Student: The target is a cupin, a protein with a barrel-like fold, from a Planctomycetaceae bacterium, possibly just one domain of it.

Target sequence: MALGPVDKTKCTHRTIFPGVDIYTKAGNEMMVSLVEFQPGAVVEEHEHPHEQVGTVVQGRARFIVDGVENVLGPGDMYVIPGGVRHKVVALDEPVTAFDVFHPIREDYL

Starting minibinder: DMGNVKLTKEEYAEIMIKALQEAVEEMQEAGNTDFEDMVQAFFEHFEEIKKEVLEEKAAEEEQQ

Predicted complex (target, then binder):
């Protein structure tokens, strides 16, 4: 695992839901993830033990976290503690988000 | 363990949140949406804050 510039070509790519692509790279203890949503794409409600912090970089999406809905746009941050159920719905535009997980999500390696 | 102080789970989460906040502020001021630059900014802030927290904890341990 190297510190330094991390671009999409150095990441593991997965399509995790229809229209939702992630690009991940693990450091020593954390994993960064670029998330790209097509307009209207949905990350269906789920949970994971990893703490997730993130921000919307471009576009707008509805975040439903522990049943609370907020529309987030560029520069808005979110914190999703481990075990908390959440869902994300991109609005009528492409959405880009940046996430950090701790610990590393081994299912994304 | 060999004299190294470790972060608690709570401290780790707090540092992550603060580092991301500082990285986002930096990126927005620059009008920068690049993924590589966001990763760089986050880790630079994270390592700086982590170092400060660990140094403070180490100093507290020496007083005991």
């Amino acid at each position: 695992m190297a510190l330094g510039p991390v671009d999409k070509t150095k990441c593991t790519h997965r399509t995790i839901f229809p229209g939702v692509d992630i690009y991940t790279k693990a450091g020593n203890e954390m994993m960064v993830s670029l998330v790209e949503f097509q307009p209207g794409a949905v990350v269906e409600e789920h949970e994971h033990p990893h703490e997730q912090v993130g921000t919307v970089v471009q576009g707008r999406a509805r975040f439903i976290v522990d049943g609370v809905e907020n529309v987030l746009g560029p520069g808005d941050m979110y914190v999703i503690p481990g075990g908390v159920r959440h869902k994300v719905v991109a609005l009528d535009e492409p959405v880009t988000a940046f996430d950090v997980f701790h610990p590393i999500r081994e299912d994304y390696l | 363990d060999m004299g190294n102080v470790k972060l608690t789970k709570e401290e780790y989460a707090e540092i992550m949140i603060k580092a991301l906040q500082e990285a986002v502020e930096e990126m927005q001021e620059a009008g920068n949406t690049d993924f590589e630059d966001m990763v760089q900014a986050f880790f630079e802030h994270f390592e700086e804050i982590k170092k400060e927290v660990l140094e403070e904890k180490a100093a507290e341990e020496e007083q005991q």

Where does the binder sit?

Tutor: Its two helices cover a largely hydrophobic face of the target's strands, including V32, V53, M77, F98 and V100, and reach nearby loops. Every structure and outcome here is predicted, with no binding measured.

Student: The opening step swaps binder residues F35I+V39N+Q40E. In helix 2, F35 rests on target V6, D7, C11, L34 and F98, V39 on V6, V32 and F98, and Q40 has no regular partner.

Tutor: The model makes this far less likely to bind. I35 keeps target L34 but moves toward V57 and T96, N39 hydrogen-bonds to V6's backbone, and E40 meets P5. Losing a ring and adding polarity probably suit this greasy patch poorly. The start remains the current lead.

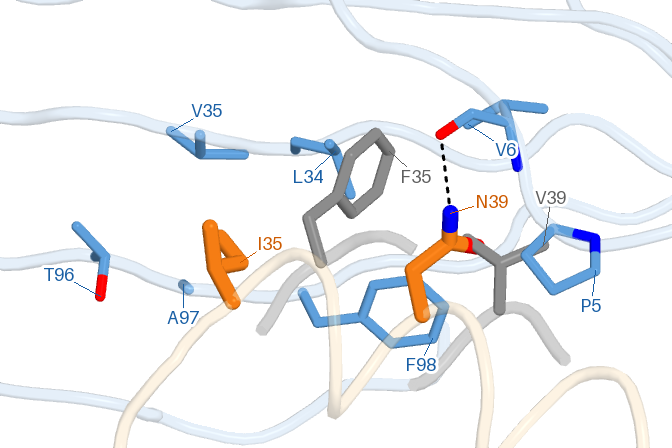
F35I and V39N near target V6, L34 and F98, with old side chains gray, new ones orange and target residues blue. Each close-up shows one of several predicted models, with close polar atoms joined by dashes; only those that persist from model to model count as bonds in the text.

Student: What about Y12N+M38E+Q40W? Y12, in helix 1, hydrogen-bonds to target E29 and lies against M30 and H102. M38, in helix 2, touches target F98, while Q40 is free.

Tutor: Predicted binding becomes much less likely, and the model cannot place the binder reliably. Removing a ring and putting charge beside target F98 are both plausible causes.

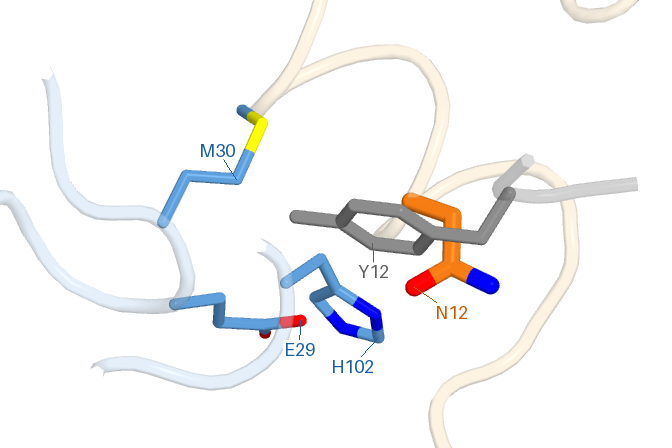
Y12N, overlaid on the earlier pose, with target E29, M30 and H102.

Student: And A13R? That helix 1 alanine only grazes target E51.

Tutor: This is more likely to bind, by the model, and becomes the current lead. R13 forms a salt bridge with target E51, presumably because arginine has the reach and positive charge that alanine lacks.

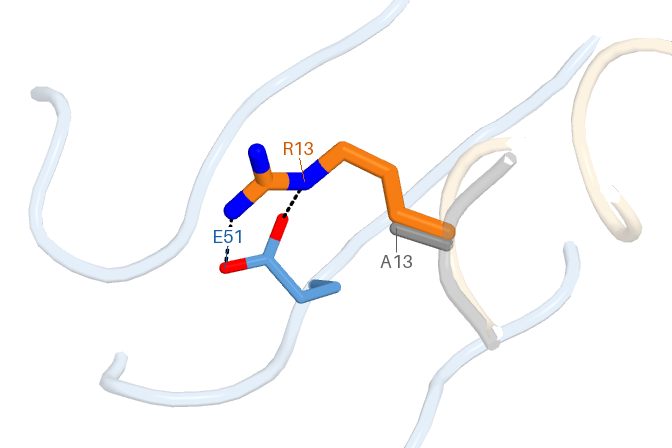
A13R beside target E51.

Student: Next is Y12F+I17V+M38L. Y12 contacts target E29, M30 and H102, I17 in helix 1 touches V79, and M38 touches F98.

Tutor: The predicted chance of binding hardly moves, so the lead stays. Each replacement keeps those neighbors, although F12 cannot hydrogen-bond to target E29. The tyrosine hydroxyl seems dispensable in this combination.

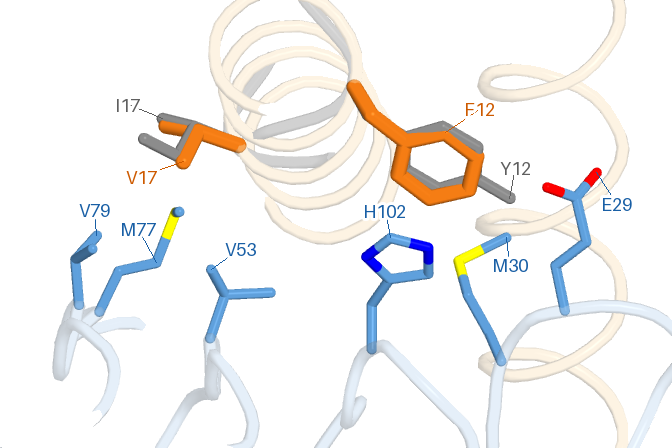
Y12F and I17V near target E29, M30, V79 and H102.

Student: How about K50S, at a helix 2 position with no consistent target contact?

Tutor: It is about as likely to bind in the model, and is not kept. S50 finds no partner either. Binder Y12 loses its hydrogen bond to target E29, again suggesting that bond matters little.

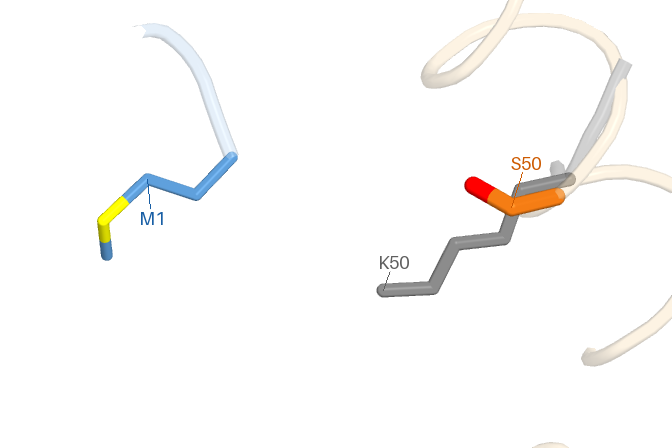
K50S with target M1.

Student: Q28S changes a helix 1 glutamine that hydrogen-bonds to the backbone of target P74.

Tutor: The model rates it less likely to bind. S28 has no lasting contact, probably being too short to reach that loop.

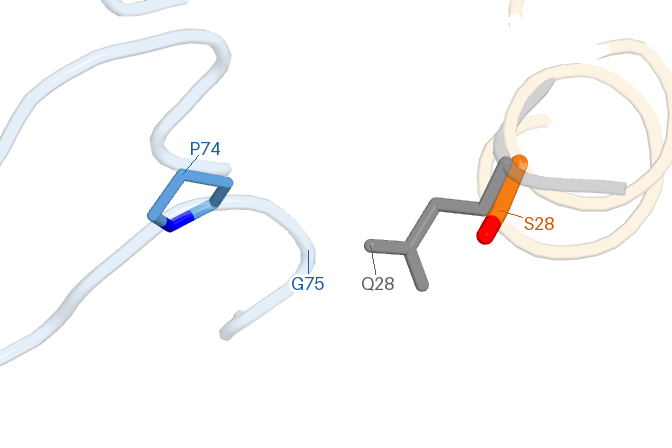
Q28S near target P74 and G75.

Student: What does F43E do? This helix 2 ring sits against target L3, M30 and V32.

Tutor: The computed likelihood of binding is essentially unchanged, so the lead stands. E43 gives up target M30 and V32, but touches M1 and L3 and hydrogen-bonds to the backbone of A2 and L3. Those bonds to the target's N-terminus may offset the lost ring.

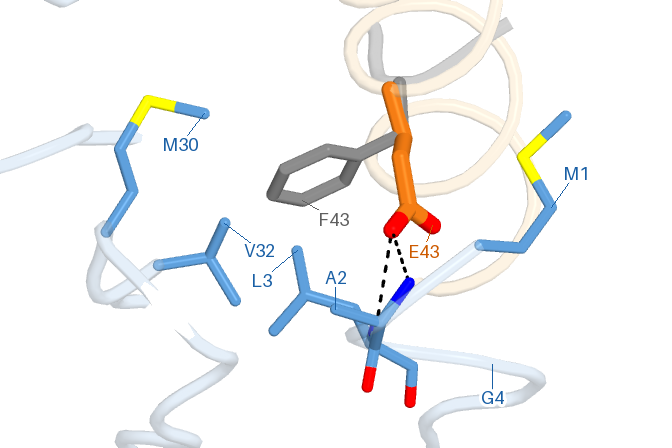
F43E among target M1, A2, L3, M30 and V32.

Student: Take Y12H+F35L+E47M. Y12 meets target E29, M30 and H102, and F35 meets V6, C11, S33, L34 and F98. E47, in helix 2, just brushes target M1.

Tutor: Binding is less likely, the model says. H12 loses target E29, L35 keeps L34 but otherwise turns to V57 and T96, and M47 has no stable partner. Leucine may fill the phenylalanine's space poorly, though any of these swaps could contribute.

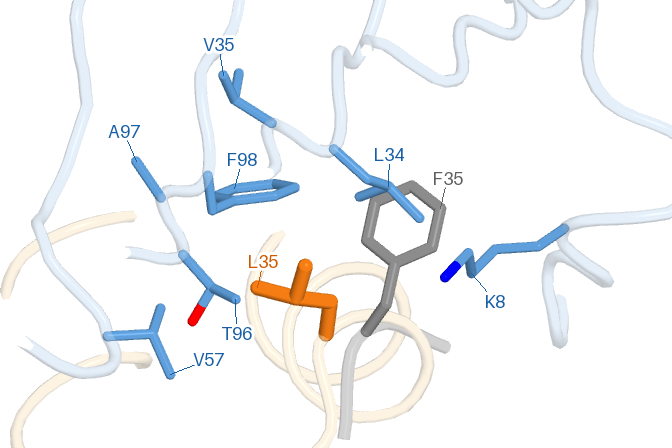
F35L near target L34, V57, T96 and F98.

Student: And Y12P+M16E+F43L? Besides Y12 on target E29, M30 and H102, this changes helix 1's M16, against M30, V53, V100 and H102, and F43, against L3, M30 and V32.

Tutor: That combination is far less likely to bind, by the model. P12 disengages, E16 retains only target M30, and L43 only L3. Proline may disturb the helix, and glutamate is probably unwelcome among the target's valines.

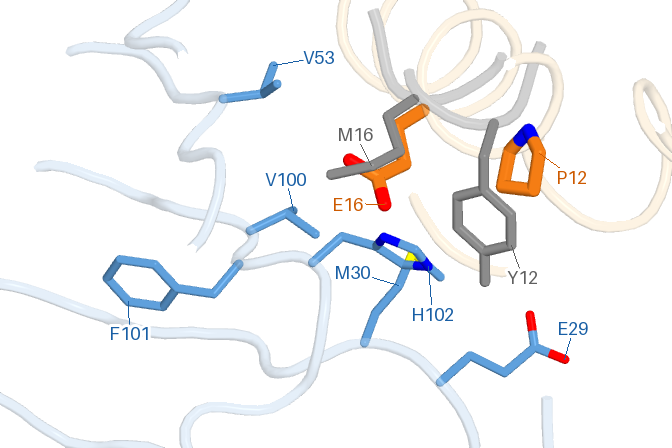
M16E and Y12P near target E29, M30, V53, V100 and H102.

Student: Q28F also replaces the glutamine bonded to target P74's backbone. What happens?

Tutor: The model sees no real difference in the chance of binding, and Q28 stays. F28 lies against target P74 and G75. Given the serine result, reaching this loop may matter more than how the side chain engages it.

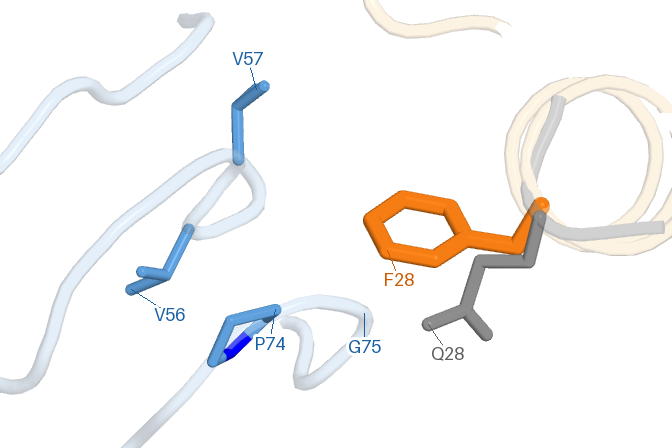
Q28F beside target P74 and G75.

Student: Consider F35L+M38E+F43A, all in helix 2. F35 covers the target's V6, C11, S33, L34 and F98, M38 touches F98, and F43 touches L3, M30 and V32.

Tutor: The predicted chance of binding falls sharply. L35 loses target V6, C11 and S33, E38 only skims T55, V57 and F98, and A43 loses contact. Together they probably strip too much hydrophobic cover from the strands.

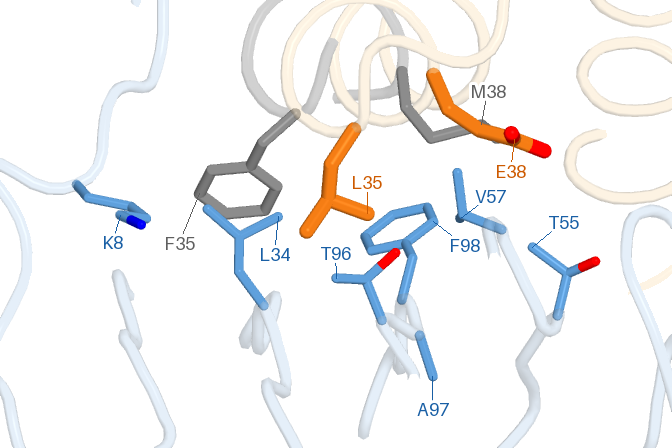
F35L and M38E near target L34, T55, V57 and F98.

Student: E47K reverses the charge of a residue that scarcely reaches target M1.

Tutor: By the model, it is neither more nor less likely to bind, and is left out. K47 has no steady partner, so its charge seems to count for little here.

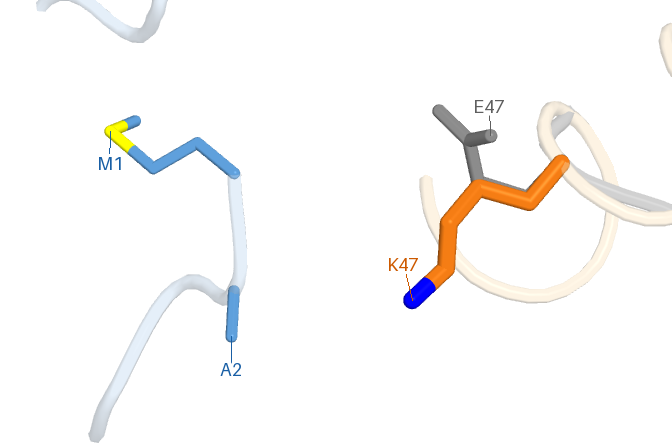
E47K near target M1 and A2.

Student: What of Y12D+V39F+F42I? Y12 contacts target E29, M30 and H102, V39 contacts V6, V32 and F98, and F42, in helix 2, contacts M30, F98 and V100.

Tutor: It comes out less likely to bind in the model. The binder shifts, with D12 touching only target H102 and I42 touching V32 and V100. F39 spreads across target C11, K25 and V32 to L34, while binder M16 and L20 lose M30 and F98, respectively. The bulkier F39 may be displacing the helices, but it is not tested alone.

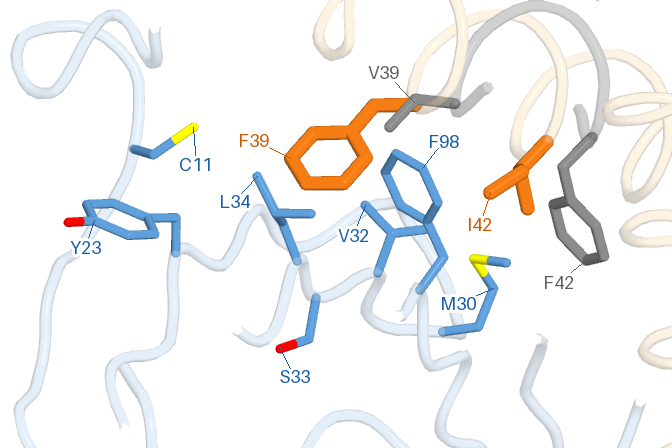
V39F and F42I near target C11, M30, V32, L34 and F98.

Student: M38V alone changes the methionine resting on target F98.

Tutor: The model finds it much less likely to bind. V38 still touches target F98, and small contact changes elsewhere don't explain so large a drop. Since leucine is tolerated in combination, valine's shortness or its branching near the backbone, awkward in helices, may be responsible.

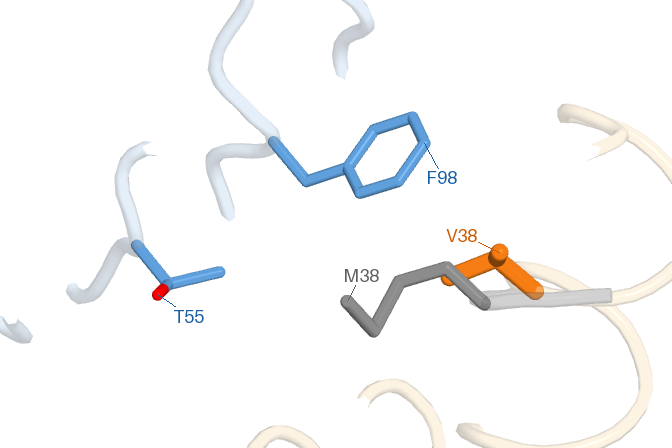
M38V near target T55 and F98.

Student: How does V39A+F43E+K51R fare? V39 touches target V6, V32 and F98, F43 touches L3, M30 and V32, and binder K51, in helix 2, has no regular contact.

Tutor: More likely to bind, by the model, so it becomes the current lead. A39 keeps target V6 and F98, E43 again bonds to the A2 and L3 backbone, and R51 stays free. Binder R13 adds target V79 and P81, as it does with F43E alone. That swap is neutral by itself, so the gain seems to need one or both companions. Perhaps alanine lets the helix settle more comfortably.

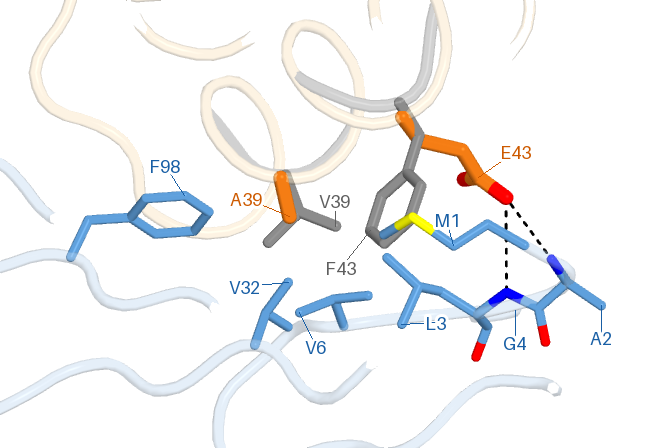
F43E and V39A near target A2, L3, V6, V32 and F98.

Student: Then R13A+N32S+A39V? R13 pairs with target E51 and touches V79 and P81, N32 in the binder's loop has no steady contact, and A39 touches target V6 and F98.

Tutor: The modelled likelihood of binding drops, and the lead holds. A13 loses the salt bridge, S32 stays free, and V39 adds target L3 and V32. The missing bridge is a likely cause, given A13R's earlier effect, so this cannot establish that alanine beats valine at 39.

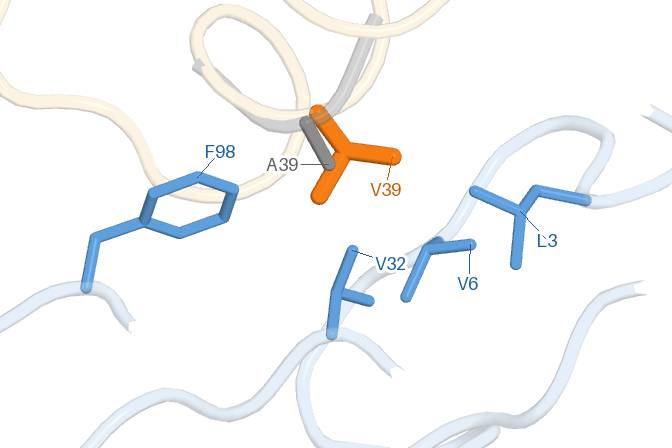
A39V near target L3, V6, V32 and F98.

Student: And Q21V, where helix 1's glutamine lies against target M77?

Tutor: The prediction is that it is less likely to bind. V21 still touches target M77, while binder V24 trades G75 for M77. The contacts offer no clear explanation.

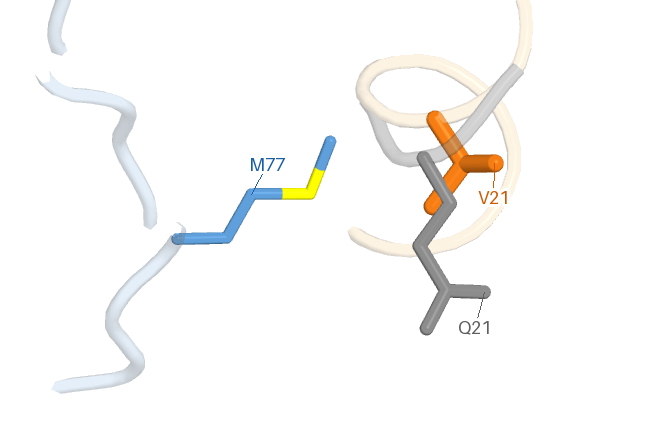
Q21V beside target M77.

Student: Which design comes out best overall?

Tutor: The one carrying A13R+V39A+F43E+K51R. By the model, it is far more likely to bind than the start, with a confidently predicted interface.

Its sequence: DMGNVKLTKEEYREIMIKALQEAVEEMQEAGNTDFEDMAQAFEEHFEEIKREVLEEKAAEEEQQ

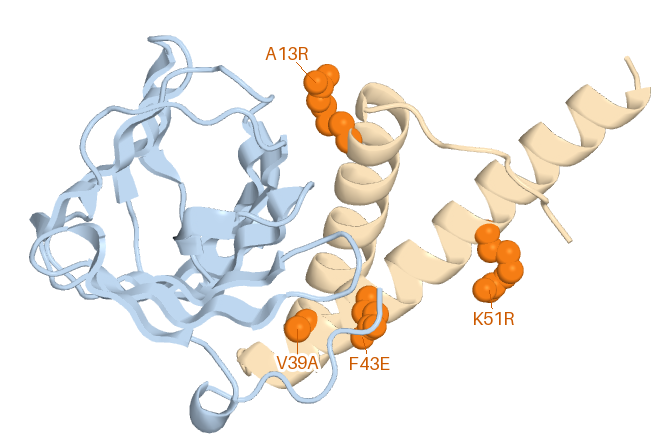
The final complex, with the target pale blue, the binder pale orange and side chains that differ from the start as orange spheres.

Student: So what does this target want from a binder?

Tutor: The predictions favor hydrophobic cover for its strands: binder M16 on target V53 and V100, L20 on M77 and F98, F35 on L34, and F42 on F98 and V100, though none of these is changed alone. They favor methionine or perhaps leucine at 38, beside target F98, and a small nonpolar residue at 39.

Around that core, they favor arginine at 13 for target E51, tyrosine or phenylalanine at 12, glutamine at 21, and glutamine or phenylalanine at 28 to reach target P74. Glutamate at 43 can grip the target's N-terminal backbone, but comes out ahead only alongside A39 and R51.

They argue against valine at 21 or 38 and serine at 28. On the weaker evidence of combined swaps, they also disfavor losing the ring at 35, proline or small polar residues at 12, negative charge at 16 or 38, and asparagine or phenylalanine at 39.